# Reshaping a nanobody against a DUF2442 protein

The nanobody covers a surface of helices and neighbouring loops on a DUF2442 domain-containing protein from Gammaproteobacteria. Aspartates and glutamates lie there among tryptophans, leucines and a phenylalanine.

Target sequence: MNTPIDLKLDGKTVARITACSYETPWATGKVEFEDQSLFKKLIAVTSMSSFDLEMDELGLEDDEEERIWNSKLGELGISWDDLKLDHDGRWAISPADSDSQPIFSPRFYESGFMDWRQ

Starting nanobody: QVQLQESGGGLVQAGGSLRLSCAASERIFIRSNLGWFRQAPGREREFLAQISTGGVLTYYAESVKDRTTISRDNAKNTVYLEMNNLNADDTGIYFCAAERPDYYSDPRDYRYWGQGTQVTVSS

The two are predicted to dock like this:
């Protein structure tokens, strides 16, 4: 896949991807956002998956689980609406001189990398 | 703790239809692809359908795709399975499952499971 690649959210370029590699079923790339606030938000959304695993191991009652989960969102500075940022159908990549291709399950890391499924 | 709960099972006549519901906790529902599986006596758990986060992608097992519909209602945190033209081979326990699986038809890739609801098809 030719780099640099445009990363699009809802049809708008939000970042560029370089240094791509693919190991089925995941692709990985170095991602560079101009809007660092958006990148930090996406990292926070990704990290909620690890937190969900930790909560499951605690065996909490439903109301306590929801309270702790909401508290974690506040700590990360994200809202319920922000959790929709990684939903399928919103993301695409556009290699140079190529049409946009949808991507799925994007995940974003503090390392400056992302992975996704094609 | 109850994170997924199926309902709508029971006795159904051959040629009839089923409509199953799965209520999910909000935190599971908003972050997961949701799938339906079934298990007949003496058989392994079989993939039926999956719907992605946001509802834009659906996948169906080839054997049932012509008579099966998966949908999700985000306001009710509920996923549905509708299946028409039932026959005796459709008898089994139907399970709702949640994850973002690497392989959507592999039950080992789903972390969260309901307890299941029995569907029995009679002639």
């Amino acid at each position: 896949m030719n780099t640099p690649i445009d990363l699009k959210l809802d049809g708008k370029t939000v970042a560029r991807i370089t240094a791509c590699s693919y190991e089925t079923p995941w692709a990985t790339g170095k991602v560079e956002f101009e809007d660092q606030s958006l990148f930090k938000k996406l990292i926070a959304v990704t990290s909620m998956s690890s937190f969900d695993l930790e909560m499951d191991e605690l065996g909490l009652e439903d109301d306590e689980e929801e309270r702790i989960w909401n508290s974690k969102l506040g700590e990360l500075g994200i809202s319920w609406d922000d959790l929709k940022l990684d939903h399928d159908g919103r993301w695409a990549i556009s290699p140079a001189d190529s049409d946009s291709q949808p991507i799925f399950s994007p995940r974003f890391y503090e390392s400056g990398f992302m992975d996704w499924r094609q | 703790q109850v994170q997924l709960q199926e309902s709508g099972g029971g006795l159904v006549q051959a040629g009839g239809s089923l409509r199953l519901s799965c209520a999910a906790s909000e935190r599971i529902f908003i972050r997961s692809n949701l799938g339906w599986f079934r298990q007949a006596p003496g058989r392994e758990r079989e993939f039926l359908a999956q719907i992605s986060t946001g509802g834009v992608l659906t996948y169906y097992a080839e054997s049932v795709k012509d008579r099966t519909t998966i949908s999700r209602d985000n306001a009710k945190n509920t996923v549905y399975l509708e299946m028409n033209n039932l026959n005796a081979d459709d008898t089994g326990i139907y399970f709702c499952a949640a994850e973002r699986p690497d392989y959507y038809s592999d039950p080992r890739d789903y972390r969260y499971w309901g307890q299941g609801t029995q569907v029995t098809v009679s002639s």

All structures and outcomes here are computed, and none is measured in the laboratory. Numbering runs sequentially along each chain, with no antibody scheme, and residues belong to the nanobody unless assigned to the target. Each mutant is built on, and compared with, the working design, the best so far.

## The CDR loops and the tryptophan patch

The first mutant is Ile30Glu/Gly54Pro/Asp102Lys. In CDR1, Ile30 rests against target Trp80, Leu83 and Lys84, its backbone hydrogen-bonded to target His87. Gly54 in CDR2 grazes that histidine, and the backbone of Asp102 in CDR3 bonds to target Arg117. The mutant ranks far lower, with no reliable placement on the target. A charge in a greasy patch or a rigid proline in CDR2 could each be responsible.

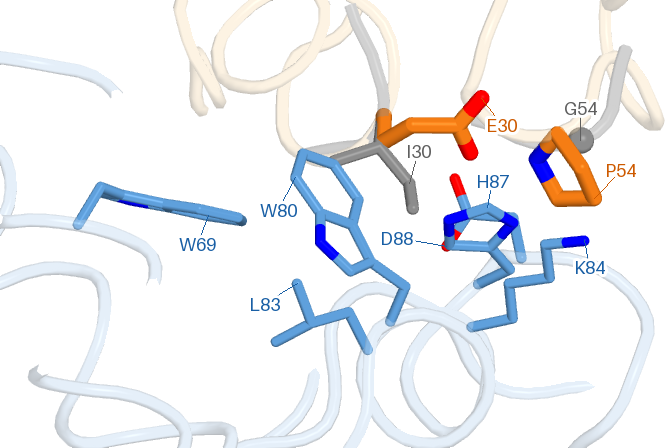
Ile30Glu/Gly54Pro overlaid on the earlier pose near target Trp80, Leu83 and His87, with old side chains gray, new ones orange and target residues blue. Dashes in these pictures mark polar contacts in a single prediction; a bond that most other predictions lack is treated as absent in the text.

Arg31Met/Glu99Ile replaces a CDR1 arginine that hydrogen-bonds to target Ser49, pairs with target Asp52 and touches target Leu83. Glu99 in CDR3 has no stable partner. The modelled interaction gets stronger, and this becomes the working design. Met31 lies against target Asp52, Trp69 and Leu83, while Ile99 stays unengaged. The nanobody shifts, letting Arg100 pair with target Asp52 and Tyr112 bond to target Glu65. Methionine probably suits this partly nonpolar spot, though neither mutation is tested alone.

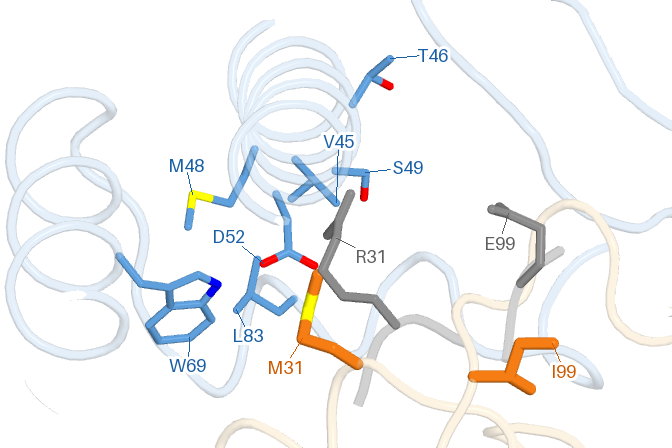
Arg31Met/Glu99Ile with target Ser49, Asp52, Trp69 and Leu83.

In Glu26Asn/Thr58Ile/Tyr104Pro, one mutation per CDR, only Glu26 starts with a steady contact, against target Trp80. The mutant ranks higher, and all three mutations are kept. Asn26 still meets the tryptophan, and the other two remain unengaged. Arg27 gains a salt bridge to target Glu66, while Thr53 and Val56 lose hydrogen bonds to target Asp88. Removing a negative charge near an acidic surface may help.

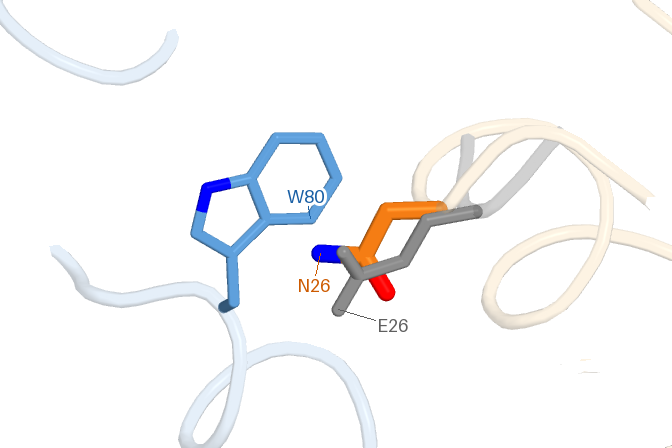
Glu26Asn beside target Trp80.

## CDR2 and the target's loops

Gly54Ser/Leu57Ile/Arg111Asp alters three contact residues: the Gly54 backbone bonds to target Asp88, Leu57 leans on target Phe104, and Arg111 in CDR3 forms a salt bridge with target Asp56. This combination ranks far lower and yields no dependable pose. Plausibly Asp111 repels the target's acids, or serine crowds the CDR2 turn.

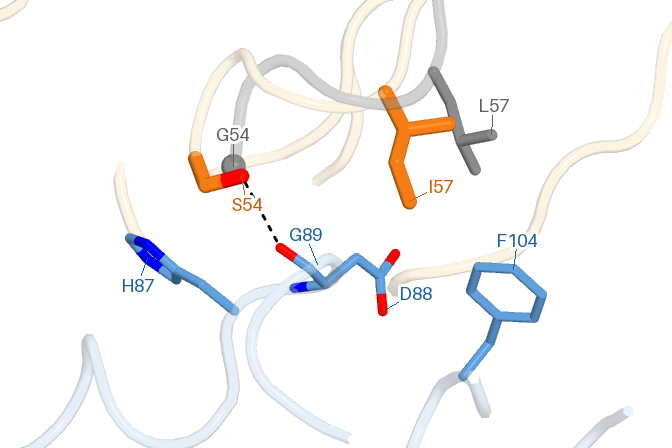
Gly54Ser/Leu57Ile with target His87, Asp88 and Phe104.

Ile30Asn/Gly54Leu/Arg111Leu revisits the isoleucine on target Trp80 and Leu83, the glycine at target Asp88 and the arginine at target Asp56. The modelled interaction gets much weaker, and no trustworthy complex emerges. Lost hydrophobic packing, a crowded turn and a missing charge pair are all candidate causes.

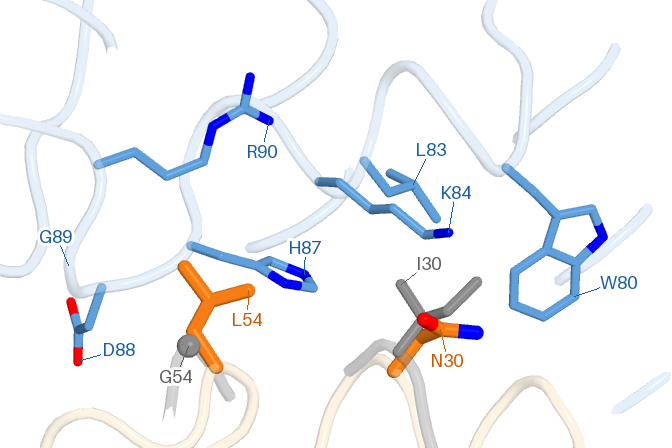
Ile30Asn/Gly54Leu with target Trp80, Leu83, His87 and Asp88.

Leu57Val shortens the side chain resting on target Phe104. The ranking is essentially unchanged, so the working design keeps leucine. Val57 only brushes target Asp88 and Phe104. Val56 gains contact with target Gly89, and Thr53 loses a hydrogen bond to target Asp88. Close packing on the phenylalanine appears to matter little.

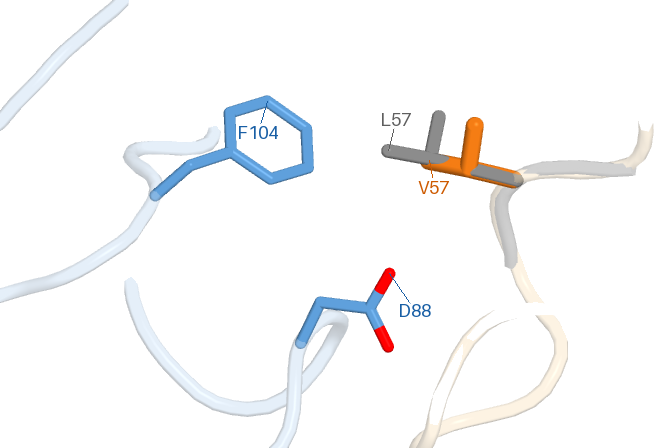
Leu57Val with target Asp88 and Phe104.

## CDR1 and CDR3 around target Asp52

Ser32Tyr enlarges a CDR1 residue that has no lasting target contact. It ranks higher and is carried forward. Tyr32 lies against target Asp52 and hydrogen-bonds to it. Gln3 now touches target Asp62, and the Thr53 and Val56 backbones regain their bonds to target Asp88. This single mutation earns the credit, probably because tyrosine spans a gap that serine cannot.

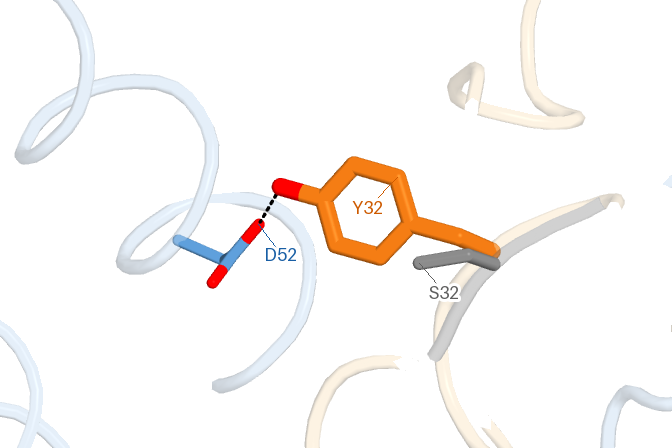
Ser32Tyr beside target Asp52.

Next comes Asn26Glu/Asp102Arg/Tyr103Arg. Asn26 sits on target Trp80, Asp102 skims target Trp26, Ser105 and Arg117, and Tyr103 has no steady partner. The modelled interaction gets weaker. Glu26 keeps the tryptophan contact, and neither arginine engages the target. The contacts do not explain the drop, although the restored negative charge at position 26 may contribute.

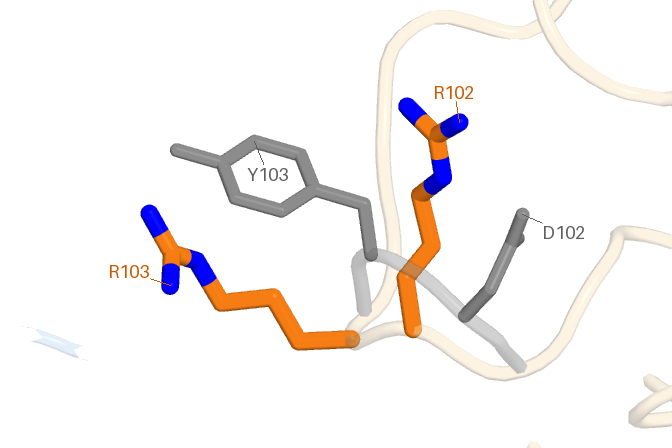
Asp102Arg/Tyr103Arg, with the old binder overlaid on the new pose.

Met31Gly/Tyr32Ser/Leu34Met changes the methionine lying against target Asp52, Trp69 and Leu83, the tyrosine bonded to that aspartate, and a leucine without stable target contact. The result ranks lower. None of the new residues holds onto the target. Arg27 gains contacts with target Asp52 but loses target Glu66 and Trp80. Positions 31 and 32 seem to need side chains long enough to reach the helices.

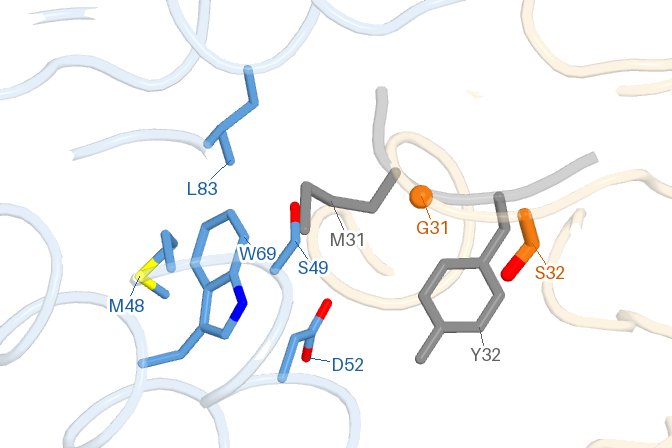
Met31Gly/Tyr32Ser with target Asp52, Trp69 and Leu83.

Asp102Tyr/Tyr103Arg replaces the CDR3 aspartate that skims target Trp26, Ser105 and Arg117, along with its unengaged neighbour. Here the modelled interaction becomes far weaker. Tyr102 bonds to target Asp86 and presses on target Ser105, but Asn26, Arg27 and Met31 lose target Trp80, Glu66 and Leu83, respectively. The bulky ring may win its contacts at the cost of unseating CDR1.

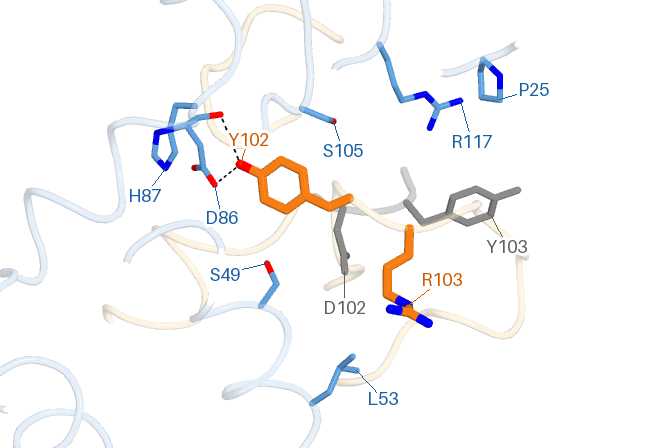
Asp102Tyr/Tyr103Arg with target Leu53, Asp86 and Ser105.

Tyr32Arg/Asp102Thr/Tyr103Arg changes the same peripheral CDR3 pair, plus the tyrosine bonded to target Asp52. Ranking higher, it becomes the working design. Arg32 forms salt bridges with target Asp52 and Asp56 and bonds to the former's backbone, while Thr102 and Arg103 make no steady contact. Arg100 gives up its bridge to target Asp52, and Arg111 trades its bridge to target Asp56 for one to target Asp62. Placing a positive charge between two carboxylates is the likeliest benefit, though Tyr32Arg is not tested alone.

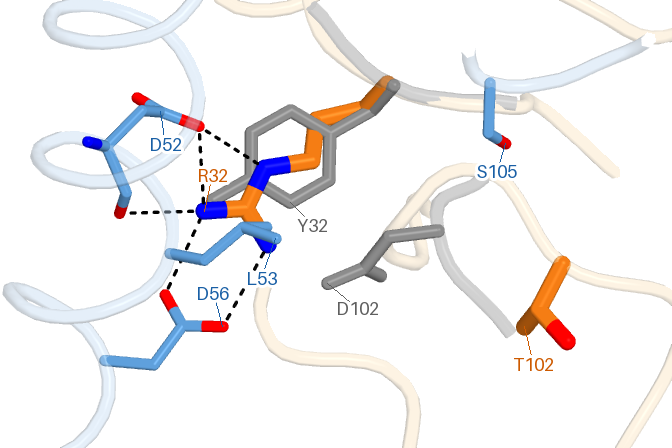
Tyr32Arg/Asp102Thr with target Asp52, Asp56 and Ser105.

## Nanobody Arg27 and the CDR2 turn

Arg27Met/Pro101Met replaces an arginine that pairs with target Asp52, Glu65 and Glu66 and lies along target Trp69 and Trp80. Pro101 in CDR3 just reaches target Leu53. The mutant ranks much lower. Met27 keeps the packing without the salt bridges, Met101 finds no partner, and Thr53 loses bonds to target Asp88. This suggests that position 27 needs charge as well as length.

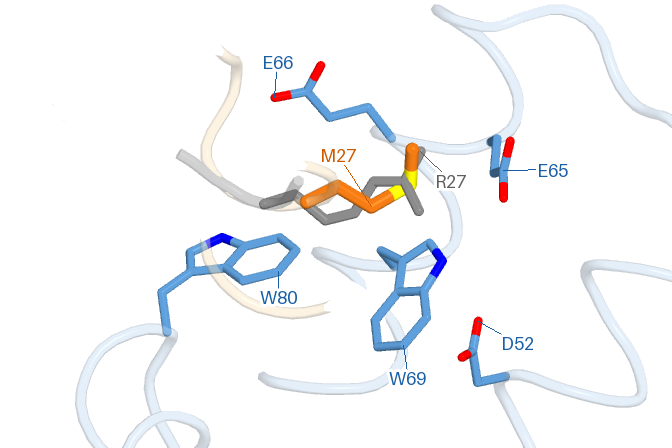
Arg27Met with target Asp52, Glu65, Glu66, Trp69 and Trp80.

With Asn26Glu/Gly54Ser, the residues replaced touch target Trp80 and bond to target Asp88, respectively. The modelled interaction weakens sharply. Glu26 stays on the tryptophan and Ser54 bonds to the aspartate's backbone, but Thr53 loses its hydrogen bonds to target His87 and Asp88. Even a small side chain may distort this turn, and the charge of Glu26 may add to the cost.

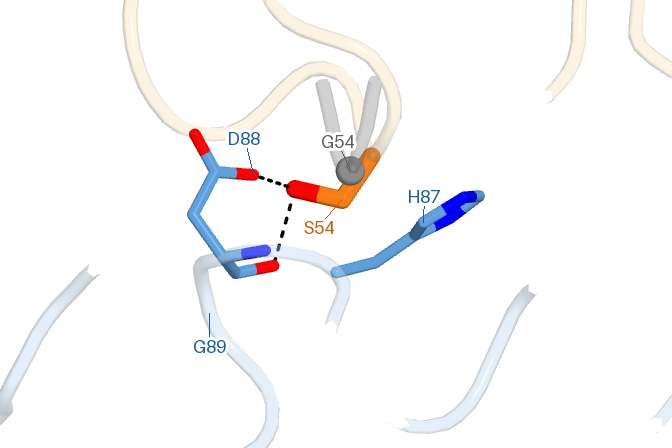
Gly54Ser with target His87, Asp88 and Gly89.

Asn26Lys/Arg27Leu/Gly54Asp alters the asparagine on target Trp80, the arginine among the target's helical acids and the glycine bonded to target Asp88. It ranks far below the working design and cannot be placed with confidence. Leucine cannot form salt bridges, and Asp54 would probably face a like charge. The effect of Lys26 cannot be separated from these.

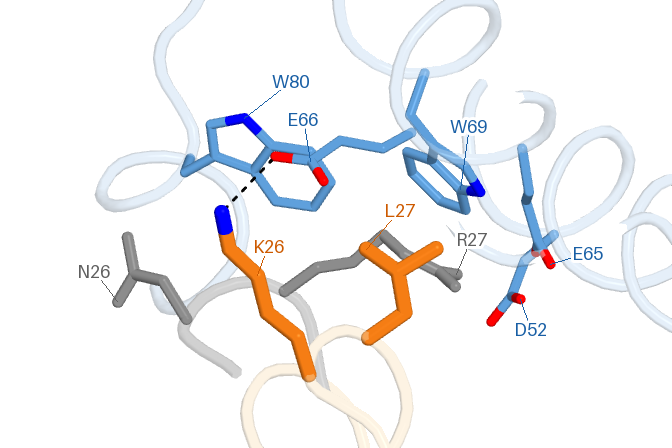
Asn26Lys/Arg27Leu with target Asp52, Glu65, Glu66 and Trp80.

Arg27Phe/Gly55Ile swaps that same acid-pairing arginine for an aromatic ring and enlarges a glycine that grazes target Asp88. A much weaker modelled interaction follows. Phe27 meets target Trp69 and Trp80 but none of the acids, Ile55 only brushes target Asp88, and the Thr53 backbone loses its bonds to target His87 and Asp88. Aromatic packing apparently cannot replace the charge, though Ile55 may also strain CDR2.

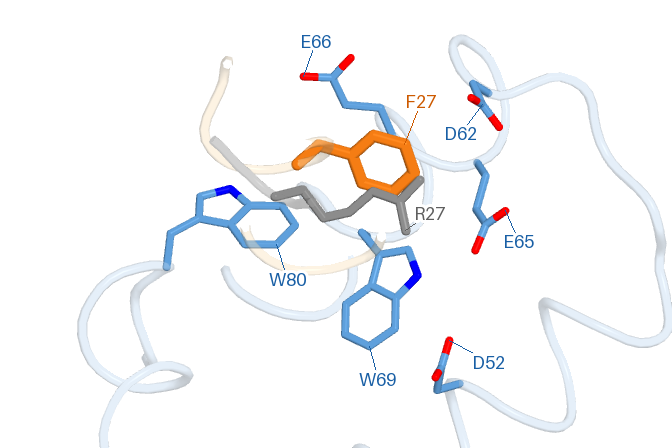
Arg27Phe with target Asp52, Glu65, Glu66, Trp69 and Trp80.

## The whole interface

The best design carries Glu26Asn/Arg31Met/Ser32Arg/Thr58Ile/Glu99Ile/Asp102Thr/Tyr103Arg/Tyr104Pro. It ranks far higher than the start, with a confidently predicted interface.

Final nanobody: QVQLQESGGGLVQAGGSLRLSCAASNRIFIMRNLGWFRQAPGREREFLAQISTGGVLIYYAESVKDRTTISRDNAKNTVYLEMNNLNADDTGIYFCAAIRPTRPSDPRDYRYWGQGTQVTVSS

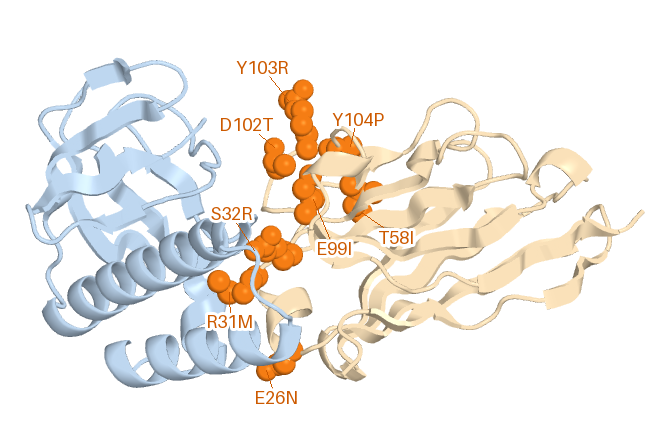
The final complex, with the target pale blue, the binder pale orange and side chains that differ from the start as orange spheres.

The predictions favor arginines facing the target's acidic helices: Arg27 at target Asp52, Glu65 and Glu66, Arg32 at target Asp52 and Asp56, and Arg111 at target Asp62 and Glu65. Beside them, they favor nonpolar Ile30 and Met31 over target Trp69, Trp80 and Leu83, and probably a neutral residue at position 26. In CDR2, they favor keeping Ser52, Thr53, Gly54 and Val56 hydrogen-bonded to target Asp88, while position 57 accepts leucine or valine.

The changes to avoid, inferred from combined mutations, are removing the charge at 27 or 111, making 30 polar, shrinking 31 and 32, adding bulk at 102, and giving 54 any side chain.